The target is the outer membrane protein V-related protein of Ralstonia solanacearum.

Target sequence: MGSTAHASTGSDETASDWSVAIGPSVYVTPKYPGARTSFVFPWVDQEIEYKHRFFSKGTDFLGAYLANDDTWQVGGNFQLDPTWRHASDDARLAGLGNVNATVRAKAFAQYTVSFLTLSTDAEQDILGNRQGLIVNGDAYVSAPVGRWLFSLGAGLSWVNGQYMRTFFGVDEVQSARSGLPVFATGAGVRDRHLNAIVTCKLDDHWTANGSVTIARLHGHAADSPITQRRQQTTAMASVTYRFR

Starting minibinder sequence: GLDLDDFEDEDIDDDDLFRRYPYMIVVNQYRVDYDGERYRVFVVYAYDREDDRPVYLYFLWSRSKVLGYRASGGREVLSRDEIEEDVDYLLRRQ

This is the structural model for those sequences.
Amino acid sequence: MGSTAHASTGSDETASDWSVAIGPSVYVTPKYPGARTSFVFPWVDQEIEYKHRFFSKGTDFLGAYLANDDTWQVGGNFQLDPTWRHASDDARLAGLGNVNATVRAKAFAQYTVSFLTLSTDAEQDILGNRQGLIVNGDAYVSAPVGRWLFSLGAGLSWVNGQYMRTFFGVDEVQSARSGLPVFATGAGVRDRHLNAIVTCKLDDHWTANGSVTIARLHGHAADSPITQRRQQTTAMASVTYRFR
Amino acid sequence: GLDLDDFEDEDIDDDDLFRRYPYMIVVNQYRVDYDGERYRVFVVYAYDREDDRPVYLYFLWSRSKVLGYRASGGREVLSRDEIEEDVDYLLRRQ
Repeated sequence: MGSTAHASTGSDETASDWSVAIGPSVYVTPKYPGARTSFVFPWVDQEIEYKHRFFSKGTDFLGAYLANDDTWQVGGNFQLDPTWRHASDDARLAGLGNVNATVRAKAFAQYTVSFLTLSTDAEQDILGNRQGLIVNGDAYVSAPVGRWLFSLGAGLSWVNGQYMRTFFGVDEVQSARSGLPVFATGAGVRDRHLNAIVTCKLDDHWTANGSVTIARLHGHAADSPITQRRQQTTAMASVTYRFR
Repeated sequence: GLDLDDFEDEDIDDDDLFRRYPYMIVVNQYRVDYDGERYRVFVVYAYDREDDRPVYLYFLWSRSKVLGYRASGGREVLSRDEIEEDVDYLLRRQ
């Protein structure tokens, strides 16, 4: 009785099924939306993809594509949102209560036409931390130069009433405790922003990444008595090792 | 058809690239799957300083590889099918 063993393509197929890179990262971000000061947030940058259908990247995890072709990328994932605001972090926040970091459910779509990439996503707090809904719209251009990939983007962020009340509203109780004036607020555009992203292939395994987002608070977010600085800047840097 | 250039292999020298093509602009992009890996293909309109004329360059960017090439004559805008054939050809040579 002969063996039914055939080609050893199973291990090759398994290797090609996974894409895995991981490494240290650091973010610099305002302490809270509208803050004058920033803090450093260490994290793990990671890029994991299985069969071009399931993914995890950066702070996004447990992701899946509904469409992932040459023009469209549509899907959803969960996202760690480390944004918080604790009353003890600043004397101006005394009496406002705390807002804790959360996990968001995210839906996204990206469309590539000509030199332009259009992106939108909706990000909803699912841990009940009152961080509400964020909807982003962005346009990017990208240019490869040898081992470097440069991307520049511009966009808007819209937030719902819960987001705006949580981070930028001051109710009567908060006003009495904090001394800040009552500030009624609702849904609206939170900011307009610019993104710069750089990726460099250091060698066959190592990749360096960097990004800067410069945002300007708009409308209710800009006018809030909680807002100490309208310009909100976030930066990230990472180096990752690719196992595959 | 494809006519390969001095930067068709994966060891692209950035200094030589800028010397020959000081002005480059991306005019199109899309994705190609090959052998389990997905590549972003960038179509670049460039000025060729040595030949003193515009050309089209093609850069392939993936998670593991970066390749670049110039089509025969350099002035043709390649179709998607032609670029996919070029990707297959270039990667078989690696």

All structures and effects on binding were computed, not measured.

The first mutant, V27T+F42H, sent computed binding sharply down and yielded no reliable pose. In the parent, meaning the best design so far, Val27 had made a backbone hydrogen bond to the target's Ser114, and Phe42 had rested on its Ser142, Pro144 and Leu149. Polar histidine may have suited that largely nonpolar patch poorly, though either mutation could have been responsible.

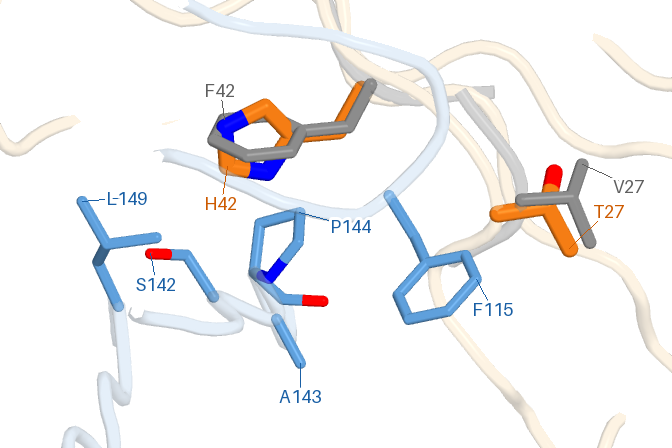
V27T+F42H laid onto the parent's pose near target Ser142, Pro144 and Leu149, with old side chains gray, new ones orange and target residues blue. Each close-up shows one of several predicted models, with close polar atoms joined by dashes; the text follows the consensus of the predictions, so the two can differ.

Y47W+R63D left computed binding about level, so the parent stayed. Binder position 47 made no lasting contact. Arg63 had bonded to the target's Ser19, Glu49 and Lys201 but lay near like-charged Arg242. Asp63 kept the backbone bond to Lys201 and added one to Arg242, yet sat near the target's Glu47, apparently trading one repulsion for another.

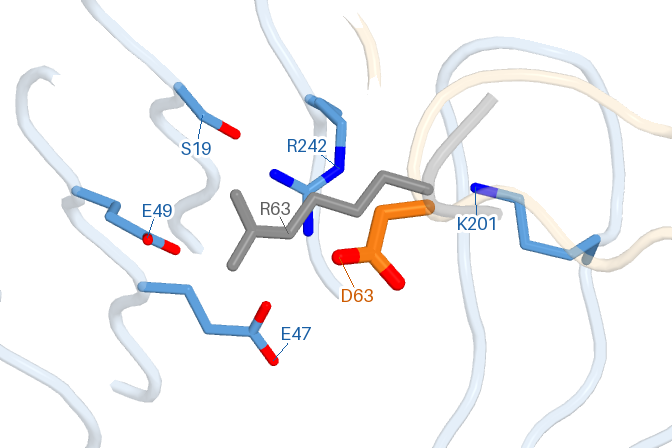
R63D beside target Ser19, Glu47, Glu49, Lys201 and Arg242.

I12T+V26A+R31W+S64N underperformed badly in silico, with no dependable pose. Val26 had lain against the target's Ala143 and Arg31 against its Asp70, while Ile12 and Ser64 had made little contact. Shrinking the valine or placing a bulky indole beside an acid might have hurt, but the effects could not be separated.

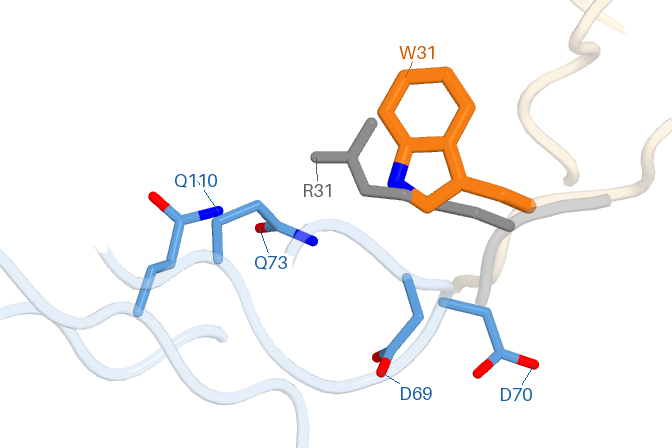
R31W near target Asp69, Asp70, Gln73 and Gln110.

With R31K+F42T, computed binding again fell steeply, and the pose was uncertain. Lysine preserved the positive charge near the target's Asp70, whereas threonine removed the ring covering its Pro144 and Leu149. The ring seemed the likelier loss, although Phe42 was never mutated alone.

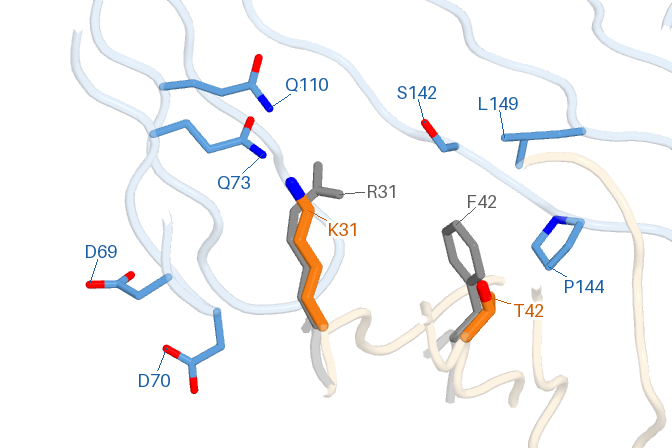
R31K+F42T laid onto the parent's pose near target Asp70, Ser142, Pro144 and Leu149.

F59Y+R63G+L67Y+G74N outperformed the parent in silico and replaced it. Tyr59 retained phenylalanine's packing on the target's Pro144 and gained a hydrogen bond to its Gly146 backbone, as an added hydroxyl allows. Gly63 gave up arginine's side-chain contacts and its repulsion with the target's Arg242, bonding through the backbone to Lys201 and Arg242. Tyr67 and Asn74 made no lasting contact. Positions 59 and 63 both offered plausible explanations, but neither was isolated.

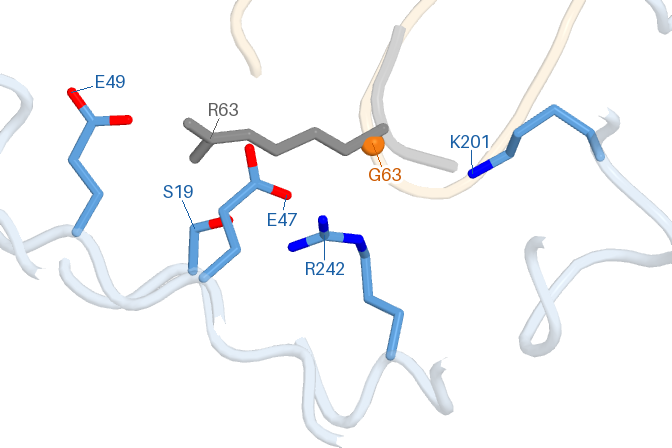
R63G beside target Ser19, Glu47, Glu49, Lys201 and Arg242.

Computed binding rose again with K65E+Q94R, which became the parent. Lys65 had only grazed the target's Lys201, and neither new residue touched the target consistently. Removing a positive charge near that lysine may have helped, but no new contact accounted for the gain.

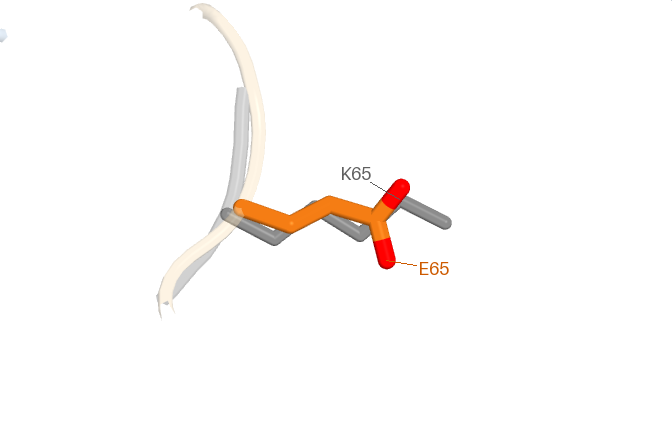
K65E, with no target residue close enough to draw.

E10L+I12L made no appreciable difference in silico and was set aside. Binder position 10 stayed clear of the target. Ile12 had packed against the target's Gly146 and Arg147, while Leu12 reached only Gly146, suggesting some tolerance in this loop.

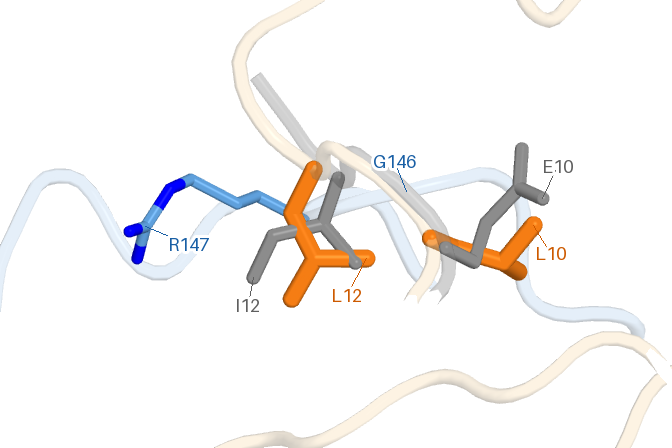
E10L+I12L with target Gly146 and Arg147.

For R38N+W61E, computed binding dropped heavily and no trustworthy pose emerged. Arg38 had packed on the target's His52 and hydrogen-bonded to its Asn68. Trp61 had spread across the target's Pro144, Arg147, Trp148, Leu149 and Lys201. Asparagine lacks arginine's reach and glutamate lacks tryptophan's broad nonpolar face, so either loss could have undone the interface.

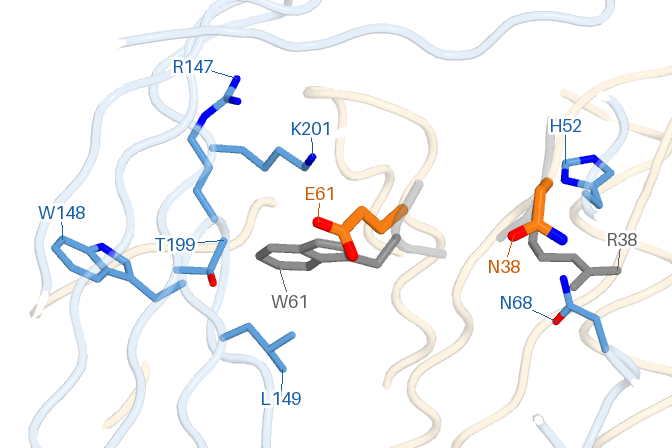
R38N+W61E laid onto the parent's pose near target His52, Asn68, Arg147, Trp148, Leu149 and Lys201.

E10L+D86M raised computed binding and was carried forward. Neither position made lasting contact before or after. Elsewhere, the binder's Gln29 gained a backbone pairing with the target's Ser114, and Arg31 gained bonds to its Asp70 and Thr112, while Phe18 and Val26 lost some packing. The benefit was presumably indirect. E10L had earlier given no gain alongside I12L, which pointed to D86M without proving its role.

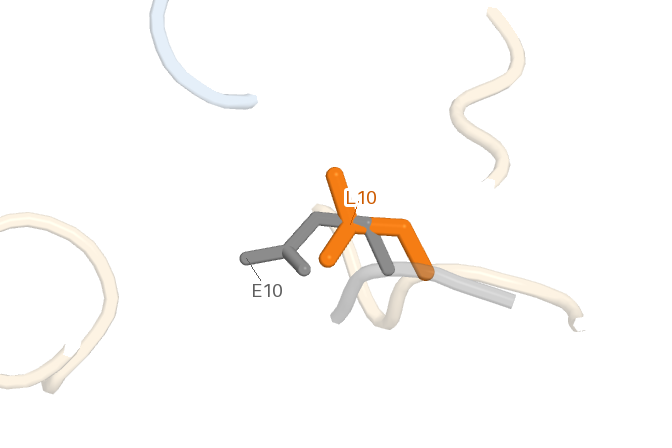
E10L, with no target residue close enough to draw.

N28M+D33M+G63E+E84V performed much like the parent in silico and was not kept. The methionines turned glancing contacts into packing on the target's Ser114 and His52, and Val84 made no contact. Glu63 kept glycine's backbone bonds and added a salt bridge to the target's Arg242, but approached its acidic Glu47 and Glu49. Val27 also lost its bond to the target's Ser114. As with aspartate, the mixed charges around position 63 seemed to offer no net reward.

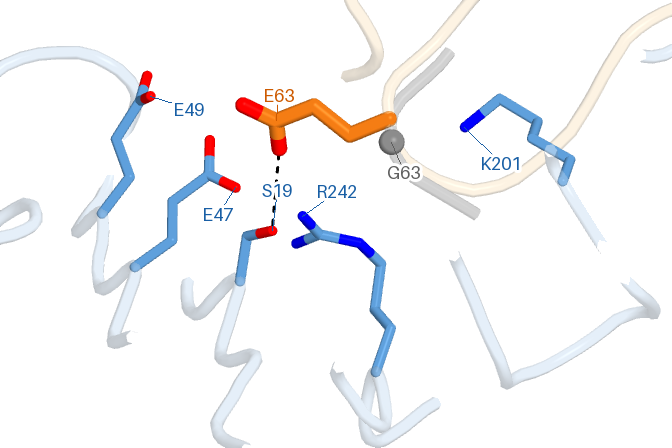
G63E beside target Ser19, Glu47, Glu49, Lys201 and Arg242.

Computed binding went down with Q29H+R80H. His29 kept the packing on the target's Thr112 and the backbone pairing with Ser114, but lost glutamine's side-chain bonds to the Ser114 and Phe115 backbone. His80 still touched the target's Asp70 without arginine's salt bridge, and the binder's Arg31 lost its bonds to Asp70 and Thr112. Either mutation could have weakened this polar network.

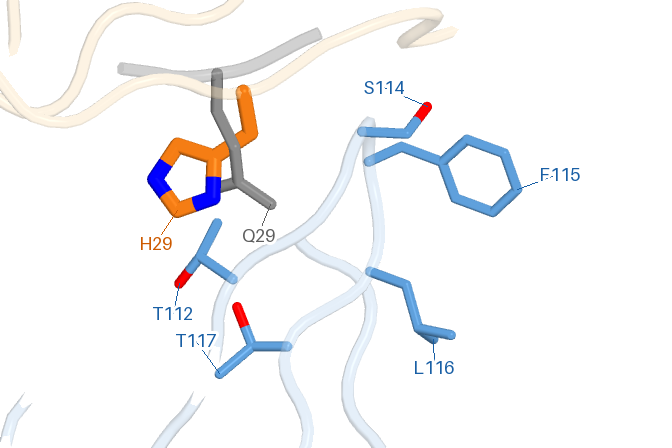
Q29H beside target Thr112, Ser114, Phe115, Leu116 and Thr117.

G36E+R80L held computed binding roughly steady, and the parent was retained. Glu36 exchanged glycine's backbone bond to the target's His52 for packing on its Thr14, Ala15 and Ser16. Leu80 left the target's Asp70 for Ala7, and the binder's Arg31 and Val32 also met the target's N-terminal stretch. The Arg80 salt bridge thus appeared replaceable, though these new contacts may have compensated for it.

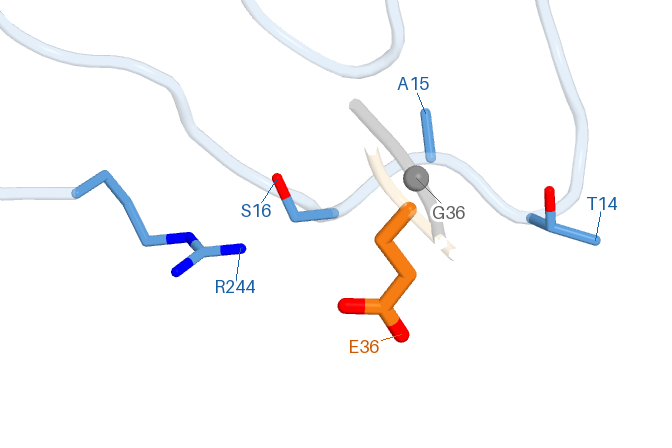
G36E near target Thr14, Ala15, Ser16 and Arg244.

Q29N+V32M underperformed in silico. Position 32 made no lasting contact with either side chain. Asn29 kept the backbone pairing with the target's Ser114 but lost the packing on Thr112 and the side-chain bonds to Ser114 and Phe115. The binder's Arg31 also lost its bond to Asp70. Together with the histidine mutant, this suggested that the site needed glutamine's longer, flexible amide.

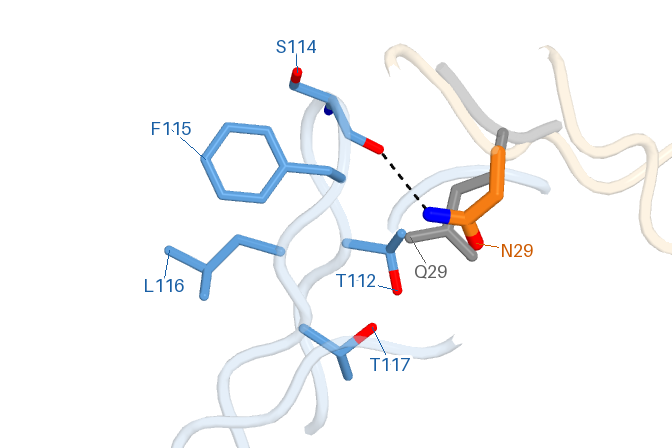
Q29N beside target Thr112, Ser114, Phe115, Leu116 and Thr117.

After A71Y+L90Y, computed binding was essentially unchanged, and the parent stood. Neither position engaged the target before or after, so the added rings seemingly had nothing to bind. The binder's Asp13 gained packing on the target's Arg147 without evident benefit.

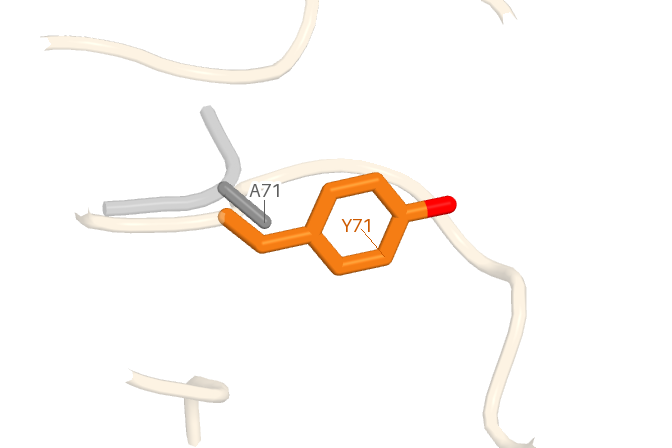
A71Y, with no target residue close enough to draw.

E37A+R38Y lowered computed binding. Position 37 made no lasting contact. Tyr38 still packed on the target's His52 and bonded to the Asn68 backbone, but lost arginine's packing on Asn68 and the bond to its side chain. The binder's Gln29, Arg31 and Phe42 lost contacts too. A rigid phenol probably could not reproduce arginine's reach and hydrogen bonding.

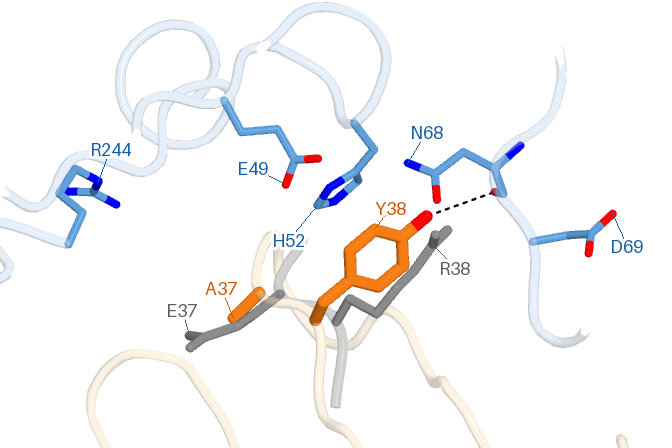
E37A+R38Y near target Glu49, His52, Asn68, Asp69 and Arg244.

The best design was therefore the one reached with E10L+D86M. It carried E10L+F59Y+R63G+K65E+L67Y+G74N+Q94R+D86M and far outperformed the starting binder in silico, with a confidently predicted interface.

Final sequence: GLDLDDFEDLDIDDDDLFRRYPYMIVVNQYRVDYDGERYRVFVVYAYDREDDRPVYLYYLWSGSEVYGYRASGNREVLSRDEIEEMVDYLLRRR

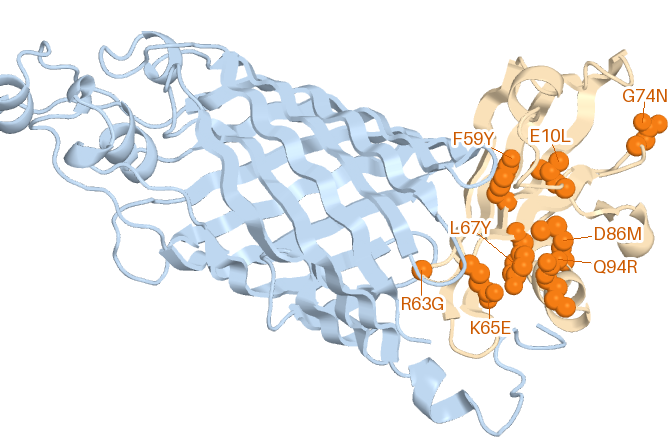
The final complex, with the target pale blue, the binder pale orange and side chains that differ from the start as orange spheres.

Overall, the predictions favored large aromatic side chains over the target's stretch from Ser142 to Leu149: the binder's Phe42, Tyr59 and Trp61, flanked by nonpolar Phe18, Met24, Val26 and Val44. On the polar side, they favored Gln29 bonding to the target's Ser114 and Phe115, Arg31 reaching its Asp70 and Thr112, and Arg38 engaging its His52 and Asn68. Binder positions 62 and 63 held the target's Lys201 and Arg242 through backbone bonds, for which glycine at 63 sufficed.

The predictions argued against small or polar replacements at binder positions 42 and 61, and against substituting Gln29, Arg31 or Arg38, although each of these lessons came from combined mutations. Mutants with an acid at position 63 or extra rings at positions 71 and 90 brought no computed gain.